The target is the CRISPR-associated protein Cas2 from Hyphomicrobiales.

Target sequence: MAIYIVTYDLNTPGKDYKDLLAAIRKYTYCHALKSAFFVDSAQTAQQIRDTLMKLIDGNDSLYVMRLTGEWGSNRQMPCSAWLNDGRKF

Starting binder, a nanobody numbered sequentially along its chain: QVQLQESGGGLVQPGGSLRLSCAASGDISDIETLGWYRQSPGKQRELVATIDDDDYAFHVYSVKGRFTISRENAKNAWYLQMNSLKPEDTGVYYCHAMDDDMLDSWGQGTQVTVSS

The predicted pose of the binder on its target:
């Protein structure tokens, strides 16, 4: 199991991206910022990227990055508590 | 805009129970996450529990098994059932809602005091 940050820049006019967000929410997740989710998964970053990239267009950008150590936040809720709730980095 | 109002706080003895309610008014159609937070004297506000729009609930370790968050969509309301209350649960409890654009809405707070 590993913790990832999934972040994106979605630029396709008129597209609502609900399928992308629903796919992210099928993982154990926390919605951290408008365009950022934490995900707890046994999959690799490349596997998560491959799943999610099917749901975006060529004008969009997506990063999936493993969180392997120190983090900090000025927001306690909800994702600082989520990150501290027995997760393995 | 979403406006939130808590109710159900009060004074209770250790081991007792309270049920907090939060009523929402305004447009809640985009609300992704509902929650309860608390602020104990001399401490920062901390998360207690959340529930998302798919009814997935998260409770922090210190309240797991004693507190239960739930929601009632027909009434635009969510609840915190607090059982087996301890003096360390004393504080001001706030309901919270966050929409899919990460806009936070907060209630005014309701006092919970657990004292013999």
């Amino acid at each position: 199991m590993a913790i990832y940050i999934v972040t994106y820049d979605l630029n396709t006019p008129g597209k609502d991206y609900k399928d992308l967000l629903a796919a992210i929410r099928k993982y154990t997740y926390c919605h951290a910022l408008k365009s950022a989710f934490f995900v707890d998964s046994a999959q690799t970053a490349q596997q998560i990227r491959d799943t999610l990239m099917k749901l975006i267009d060529g004008n969009d950008s997506l990063y999936v990055m493993r969180l392997t150590g120190e983090w900090g936040s000025n927001r306690q809720m909800p994702c600082s508590a989520w990150l501290n709730d027995g997760r393995k980095f | 805009q979403v406006q939130l109002q808590e109710s159900g706080g009060g004074l209770v003895q250790p081991g007792g129970s309270l049920r907090l309610s939060c009523a929402a008014s305004g447009d809640i159609s985009d609300i992704e996450t509902l929650g309860w937070y608390r602020q104990s004297p001399g401490k920062q506000r901390e998360l207690v529990a959340t529930i998302d729009d798919d009814d997935y609930a998260f409770h922090v370790y210190s309240v797991k098994g004693r507190f239960t968050i739930s929601r009632e969509n027909a009434k635009n309301a969510w609840y915190l059932q607090m059982n087996s209350l301890k003096p360390e649960d004393t504080g001001v409890y706030y309901c919270h809602a966050m929409d899919d654009d990460m806009l936070d809405s907060w209630g005014q707070g309701t006092q919970v005091t657990v004292s013999s």

All structures and changes in binding described here are predicted by computation, and none is measured.

The first mutant is D52E/D54G, in the binder's CDR2. Both aspartates form salt bridges with target R25, and D52 also hydrogen-bonds to target Y29. The binder bearing D52E/D54G is predicted to stick to the target worse than the starting design, which remains our template, the best design so far. The mutant has no reliable pose to inspect. Moving one carboxylate outward and deleting another may disturb the pairing with the arginine.

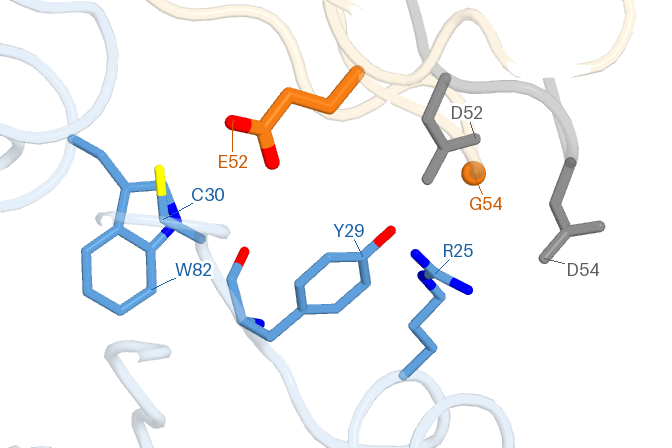
D52E/D54G near target R25, Y29, C30 and W82, with old side chains gray, new ones orange and target residues blue. Here and below, any dashes link polar atoms that lie close in one sampled model; the discussion ignores those that don't recur across predictions.

D104W, in CDR3, replaces an aspartate that forms a salt bridge with target R75. Predicted affinity after D104W is reduced, and the template stays. The complex cannot be modelled with confidence, but tryptophan is bulky and uncharged, so it is probably a poor partner for this arginine.

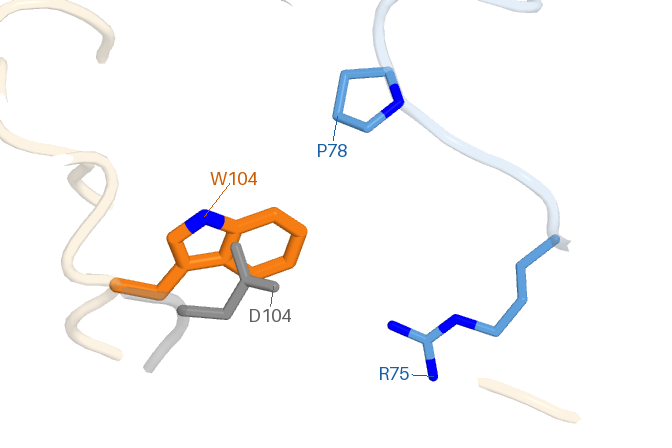
D104W beside target R75 and P78.

D53N alters another CDR2 aspartate paired with target R25. When you put D53N into the binder, predicted affinity falls, so we discard it. Again the pose is uncertain. Asparagine keeps nearly the shape of aspartate without its charge, which suggests that the charge matters here.

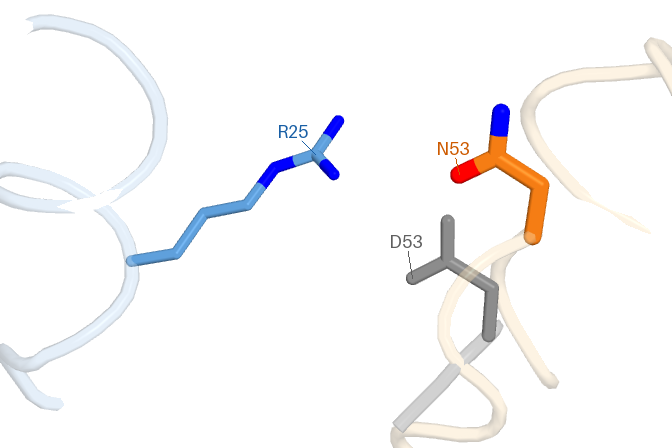
D53N beside target R25.

In E32V/D54E, the original E32 of CDR1 packs against and hydrogen-bonds to target H31, while D54 pairs with target R25. This binder is predicted to stick about as well as the template, which we keep. V32 finds no lasting contact, and E54 lies against R25 without a salt bridge. Meanwhile, binder T33 and M98 reach target P78, and the backbone of binder M102 hydrogen-bonds to target R75. These gains may offset the losses.

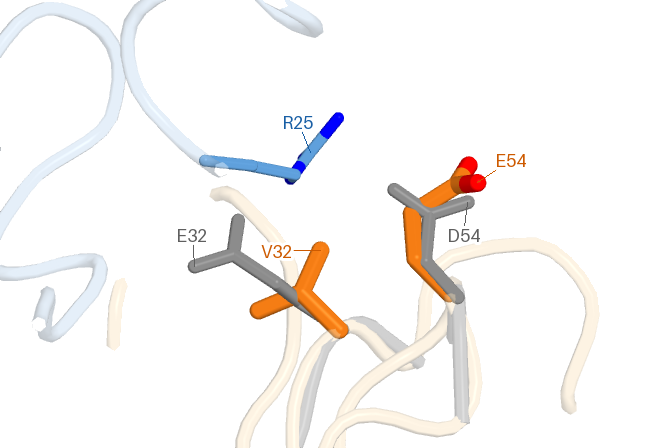
E32V/D54E near target R25, with the old binder superimposed on the new pose.

D52I/F58L/M102R spans CDR2 and CDR3. D52 contacts target R25 and Y29, F58 rests on target A81, W82 and D85, and M102 lies along the target from H31 to K34. Predicted affinity after these substitutions is improved, and the mutant becomes the template.

The pose shifts. I52 packs on target Y29, C30 and W82, L58 keeps the partners of F58, and R102 hydrogen-bonds to the backbone of target H31 and A32 while packing on H31, L33 and K34. Binder D54 and D104 lose their salt bridges in this model. Hydrophobic packing at 52 and hydrogen bonding at 102 plausibly outweigh that loss, although we cannot credit any single substitution.

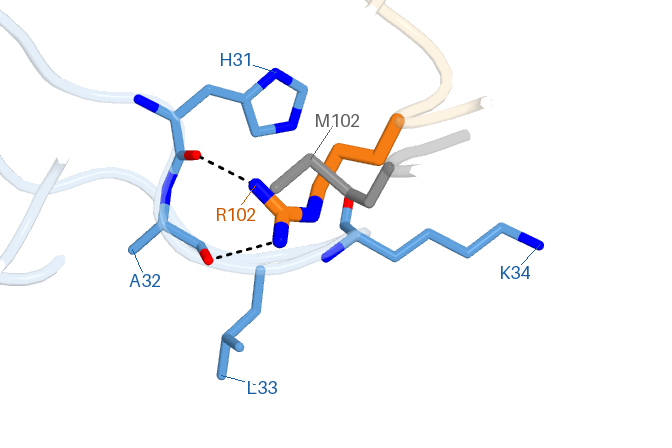
M102R beside target H31, A32, L33 and K34.

L34M changes a CDR1 residue with no steady contact with the target. When you put L34M into the binder, predicted affinity rises, and we carry it forward. M34 makes no steady contact either. However, binder Y37 now hydrogen-bonds to the backbone of target Q76, the backbone of binder L47 also bonds to Q76, and I52 reaches target P78. Some packing by binder E32 and L47 is lost. The effect seems indirect, perhaps a small change in how the nanobody sits.

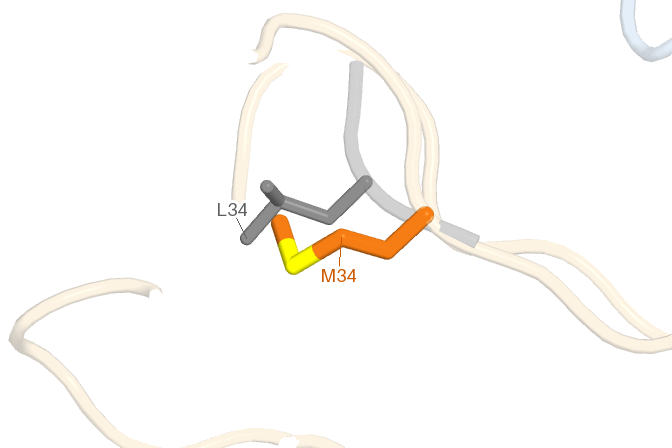
L34M, with no target residue close enough to be drawn.

Next comes Y56Q/M98T. Y56, in CDR2, packs on target W82 and hydrogen-bonds to target D85 and R87, while M98, in CDR3, packs on target P78. The binder bearing this pair is predicted to stick worse than the template and is set aside. Q56 hydrogen-bonds to target W82, R87 and the backbone of Y29, but T98 makes no lasting contact. Binder I52 also leaves P78, and the hydrogen bonds to target Q76 disappear. Thinner packing around the proline may be the cost.

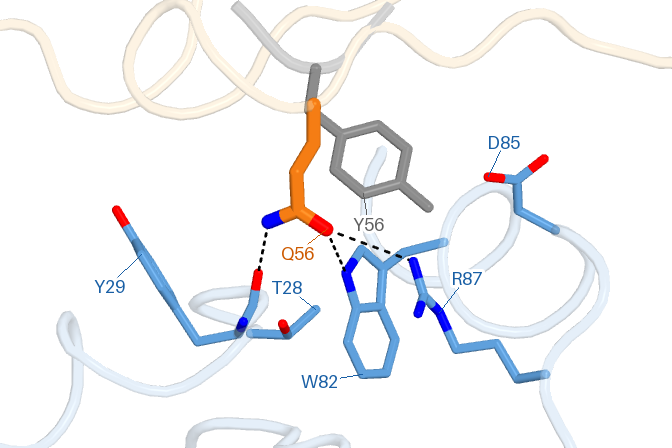
Y56Q among target T28, Y29, W82, D85 and R87.

Consider E32N/I52M. In the current template, E32 forms a salt bridge with target R25 and a hydrogen bond to H31, and I52 packs on target C30, P78 and W82. Predicted affinity after E32N/I52M is greatly reduced, so the template stands. M52 keeps the partners of isoleucine, whereas the shorter, neutral N32 holds on to nothing. Suspicion therefore falls on position 32, though the substitutions are not tested separately.

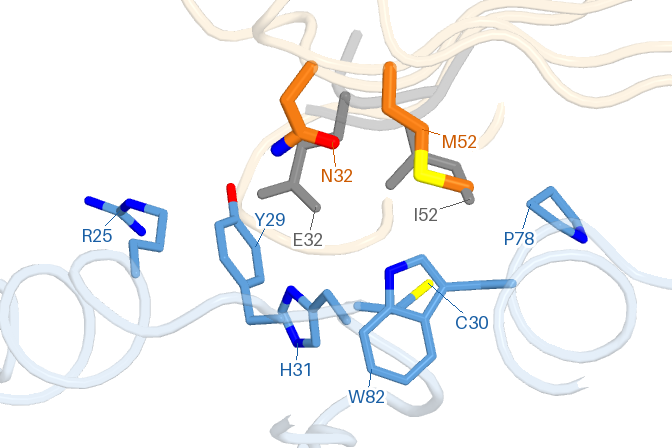
E32N/I52M near target R25, Y29, C30, H31, P78 and W82.

E32F/T33D/I52W changes those same positions along with T33, a CDR1 residue that packs on target P78. When you put all three into the binder, predicted affinity falls sharply, and none is kept. F32 rests against target R25 but cannot form a salt bridge, D33 loses the proline, and the hydrogen bonds to target Q76 go. W52 adds target Y29 to its neighbors, and binder D30 pairs with target K18. Evidently new contacts need not make up for those displaced.

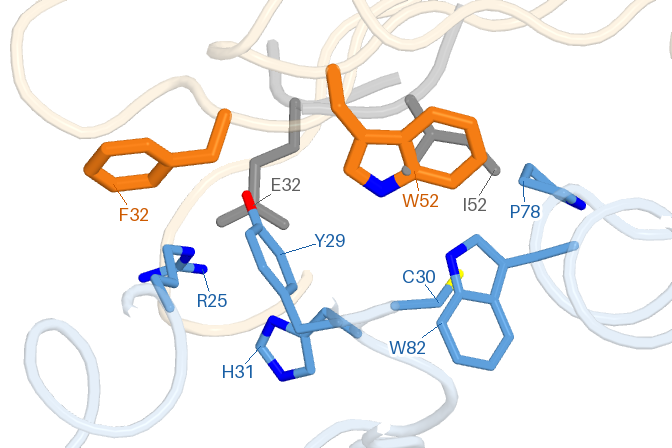
E32F/I52W near target R25, Y29, C30, H31, P78 and W82.

In D53Q/L58Y/D101L, the template's D53 packs on target Y29, L58 sits on target A81, W82 and D85, and D101 in CDR3 only grazes target K34. The binder bearing these substitutions is predicted to stick far worse than the template, and we drop it. No dependable pose emerges. Either removing the negative charges or enlarging residue 58 could be responsible.

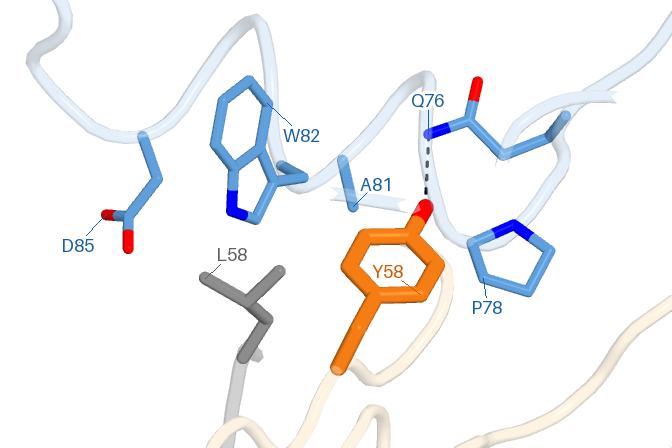
L58Y near target Q76, P78, A81, W82 and D85.

D30S/A57R/L58F changes the same leucine together with D30 in CDR1 and A57 in CDR2, neither of which steadily touches the target. Predicted affinity is greatly reduced, and the template is retained. S30 and R57 also lack steady contacts. F58 keeps target A81 and D85 but loses W82, as does binder I52, and binder T50 leaves target P78. Phenylalanine reached W82 in the starting design, so the ring may fit less well since the pose shifted.

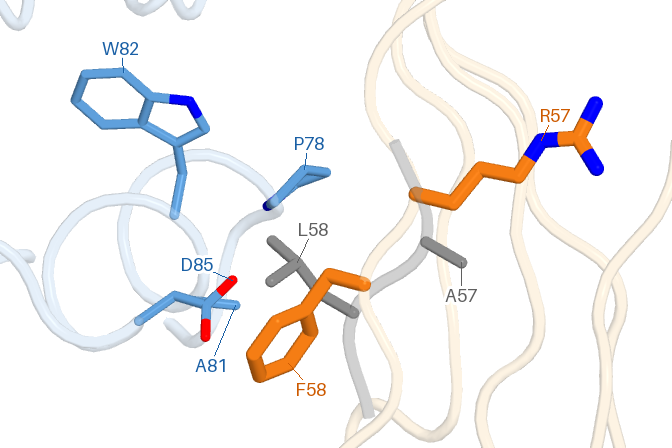
A57R/L58F near target P78, A81, W82 and D85.

T50I replaces a CDR2 threonine that packs on target P78. When you put T50I into the binder, predicted affinity falls, so threonine stays. I50 only brushes the proline, binder T33 loses it, and the hydrogen bonds from binder Y37 and L47 to target Q76 vanish. Isoleucine is more hydrophobic but also larger, and it probably nudges the neighboring contacts out of place.

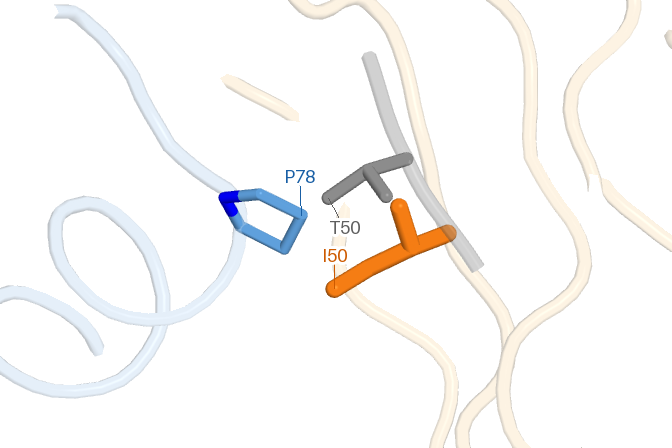
T50I beside target P78.

E32S/Y56F/D104Y touches all three CDRs. E32 engages target R25 and H31, Y56 contacts target W82, D85 and R87, and D104, in this template, again forms its salt bridge with target R75. The binder bearing these changes is predicted to stick far worse and is not kept. Its pose is too uncertain to read. Each substitution removes a carboxylate or hydroxyl that bonded to the target, and we cannot apportion the damage.

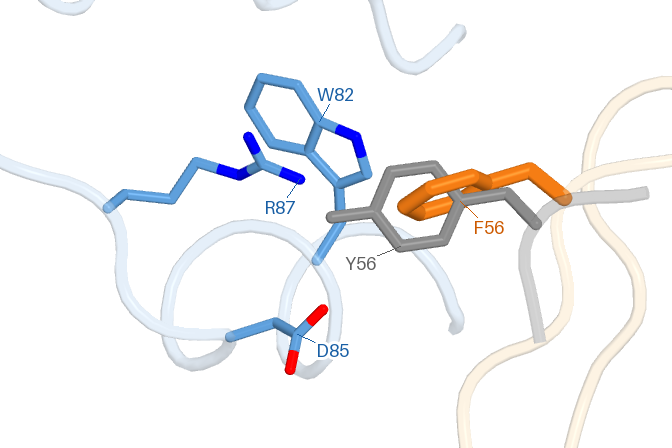
Y56F near target W82, D85 and R87.

T50I/D104G alters the threonine on target P78 and the aspartate paired with target R75. Predicted affinity after T50I/D104G is reduced, leaving the template in place. I50 does pack on the proline this time, but the T33 contact and the bonds to target Q76 are again lost, and G104 has no steady partner. Since T50I alone also scores as a loss, the cost of the glycine is unclear.

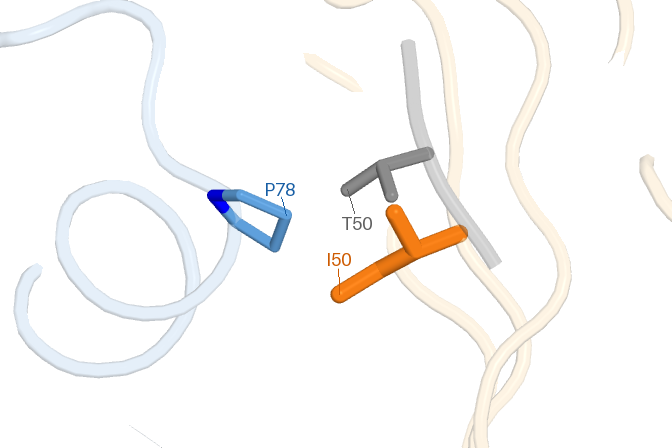
T50I next to target P78.

D100R/R102K lies within CDR3. D100 just grazes target H31, while R102 hydrogen-bonds to that histidine, including its backbone, and packs on target H31 and L33. When you put D100R/R102K into the binder, predicted affinity holds, and we keep the existing template. R100 remains peripheral. K102 preserves the backbone hydrogen bond and packs on target H31, L33 and K34. Lysine seems able to do much of the arginine's job, and position 100 appears to tolerate a charge reversal.

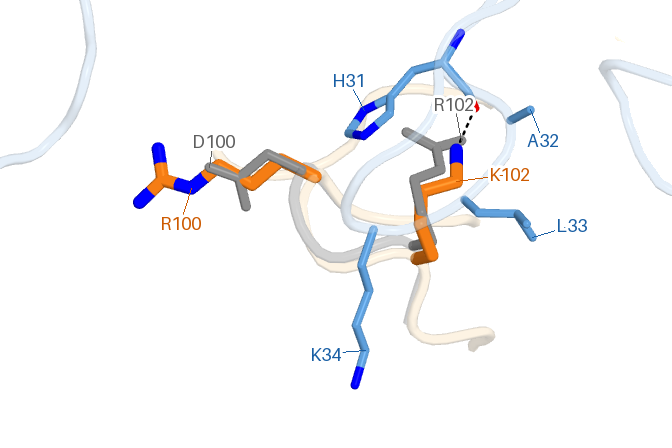
D100R/R102K beside target H31, A32, L33 and K34.

E32Q/L58F revisits the glutamate bound to target R25 and H31 and the leucine on target A81, W82 and D85. The binder bearing this pair is predicted to stick far worse than the template and is discarded. Q32 has no salt bridge and scarcely reaches H31, while F58 again misses W82. Glutamine matches glutamate in length, so the missing charge is a likely factor, but the phenylalanine may contribute too.

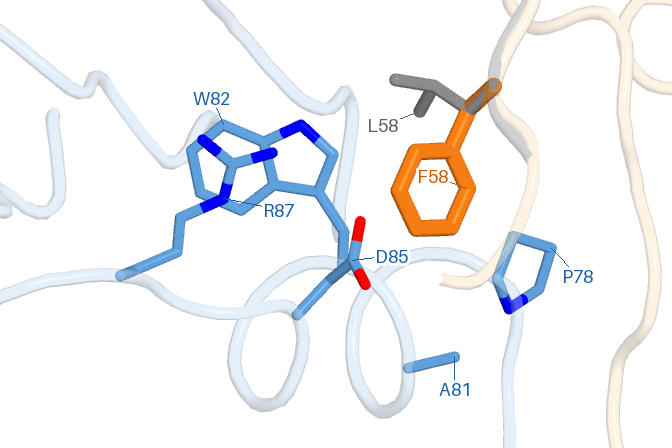
L58F near target P78, A81, W82, D85 and R87, with the old binder superimposed on the new pose.

In Y56T/D100E, the tyrosine being replaced contacts target W82, D85 and R87, and the aspartate lightly touches target H31. Predicted affinity after Y56T/D100E is improved, and this mutant becomes the template. T56 has no steady contact, E100 stays marginal, and binder I52 loses target P78 and W82. The gain is a salt bridge from the framework residue K64 to target D85. A smaller residue at 56 may free D85 for the lysine, but the contacts explain the result only partly, and neither substitution is isolated.

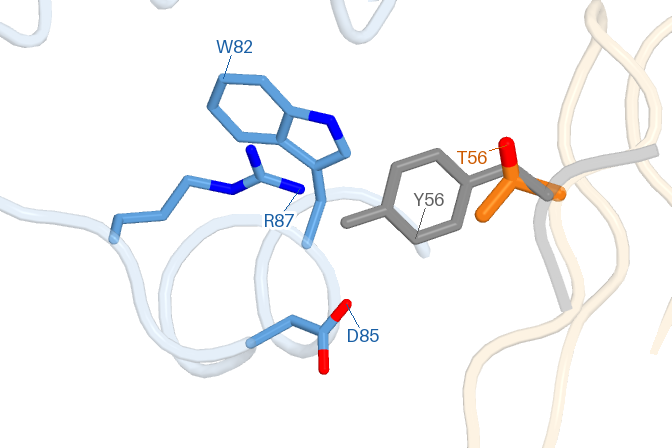
Y56T near target W82, D85 and R87.

E32F replaces the glutamate that still binds target R25 and H31. When you put E32F alone into the binder, predicted affinity falls sharply, and the template stands. There is no trustworthy pose, but this single substitution supports the inference that the carboxylate matters. The earlier tolerance of E32V came on the starting design, where E32 had no salt bridge to lose.

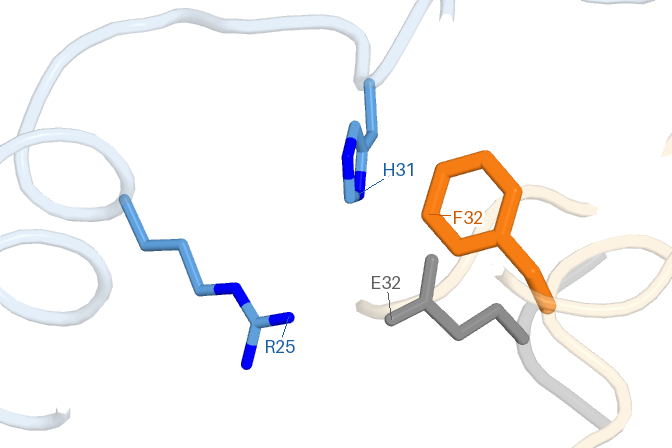
E32F beside target R25 and H31.

The best design overall carries L34M/D52I/Y56T/F58L/D100E/M102R. It is predicted to bind far better than the starting nanobody, and its interface is modelled with confidence.

Final sequence: QVQLQESGGGLVQPGGSLRLSCAASGDISDIETMGWYRQSPGKQRELVATIIDDDTALHVYSVKGRFTISRENAKNAWYLQMNSLKPEDTGVYYCHAMDEDRLDSWGQGTQVTVSS

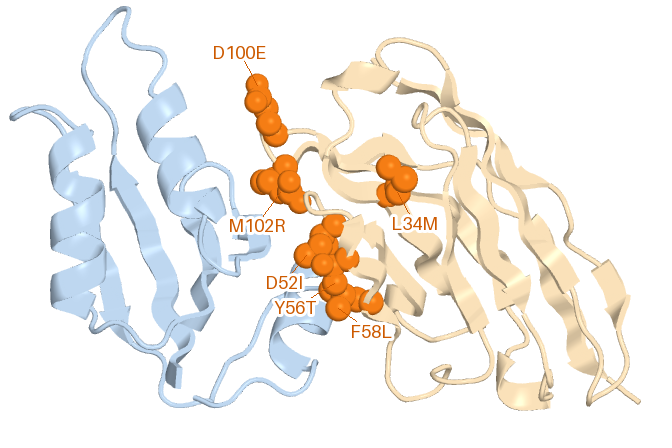
The whole final complex, with the target pale blue, the binder pale orange and side chains that differ from the start as orange spheres.

What does this target want? The predictions favor acidic side chains facing its arginines: binder E32 and D53 at target R25, and binder D104 at target R75. They favor a long, basic residue at binder position 102, arginine or apparently lysine, to lie along target H31 and L33 and hydrogen-bond to the backbone. Binder K64 supplies a positive partner for target D85.

For packing, the predictions favor moderate size: binder I52 on target C30, L58 on target A81, W82 and D85, and T33, T50 and M98 around target P78. Methionine at binder position 34 helps indirectly, and the accompanying hydrogen bonds from binder Y37 and L47 to target Q76 look worth preserving. Binder position 100 seems permissive, and position 56 can do without a direct contact. The predictions argue against neutralizing the acids at binder positions 32, 53 and 104, against isoleucine at 50 and, less certainly because other substitutions always came along, against aromatic rings at 52 and 58 in this pose.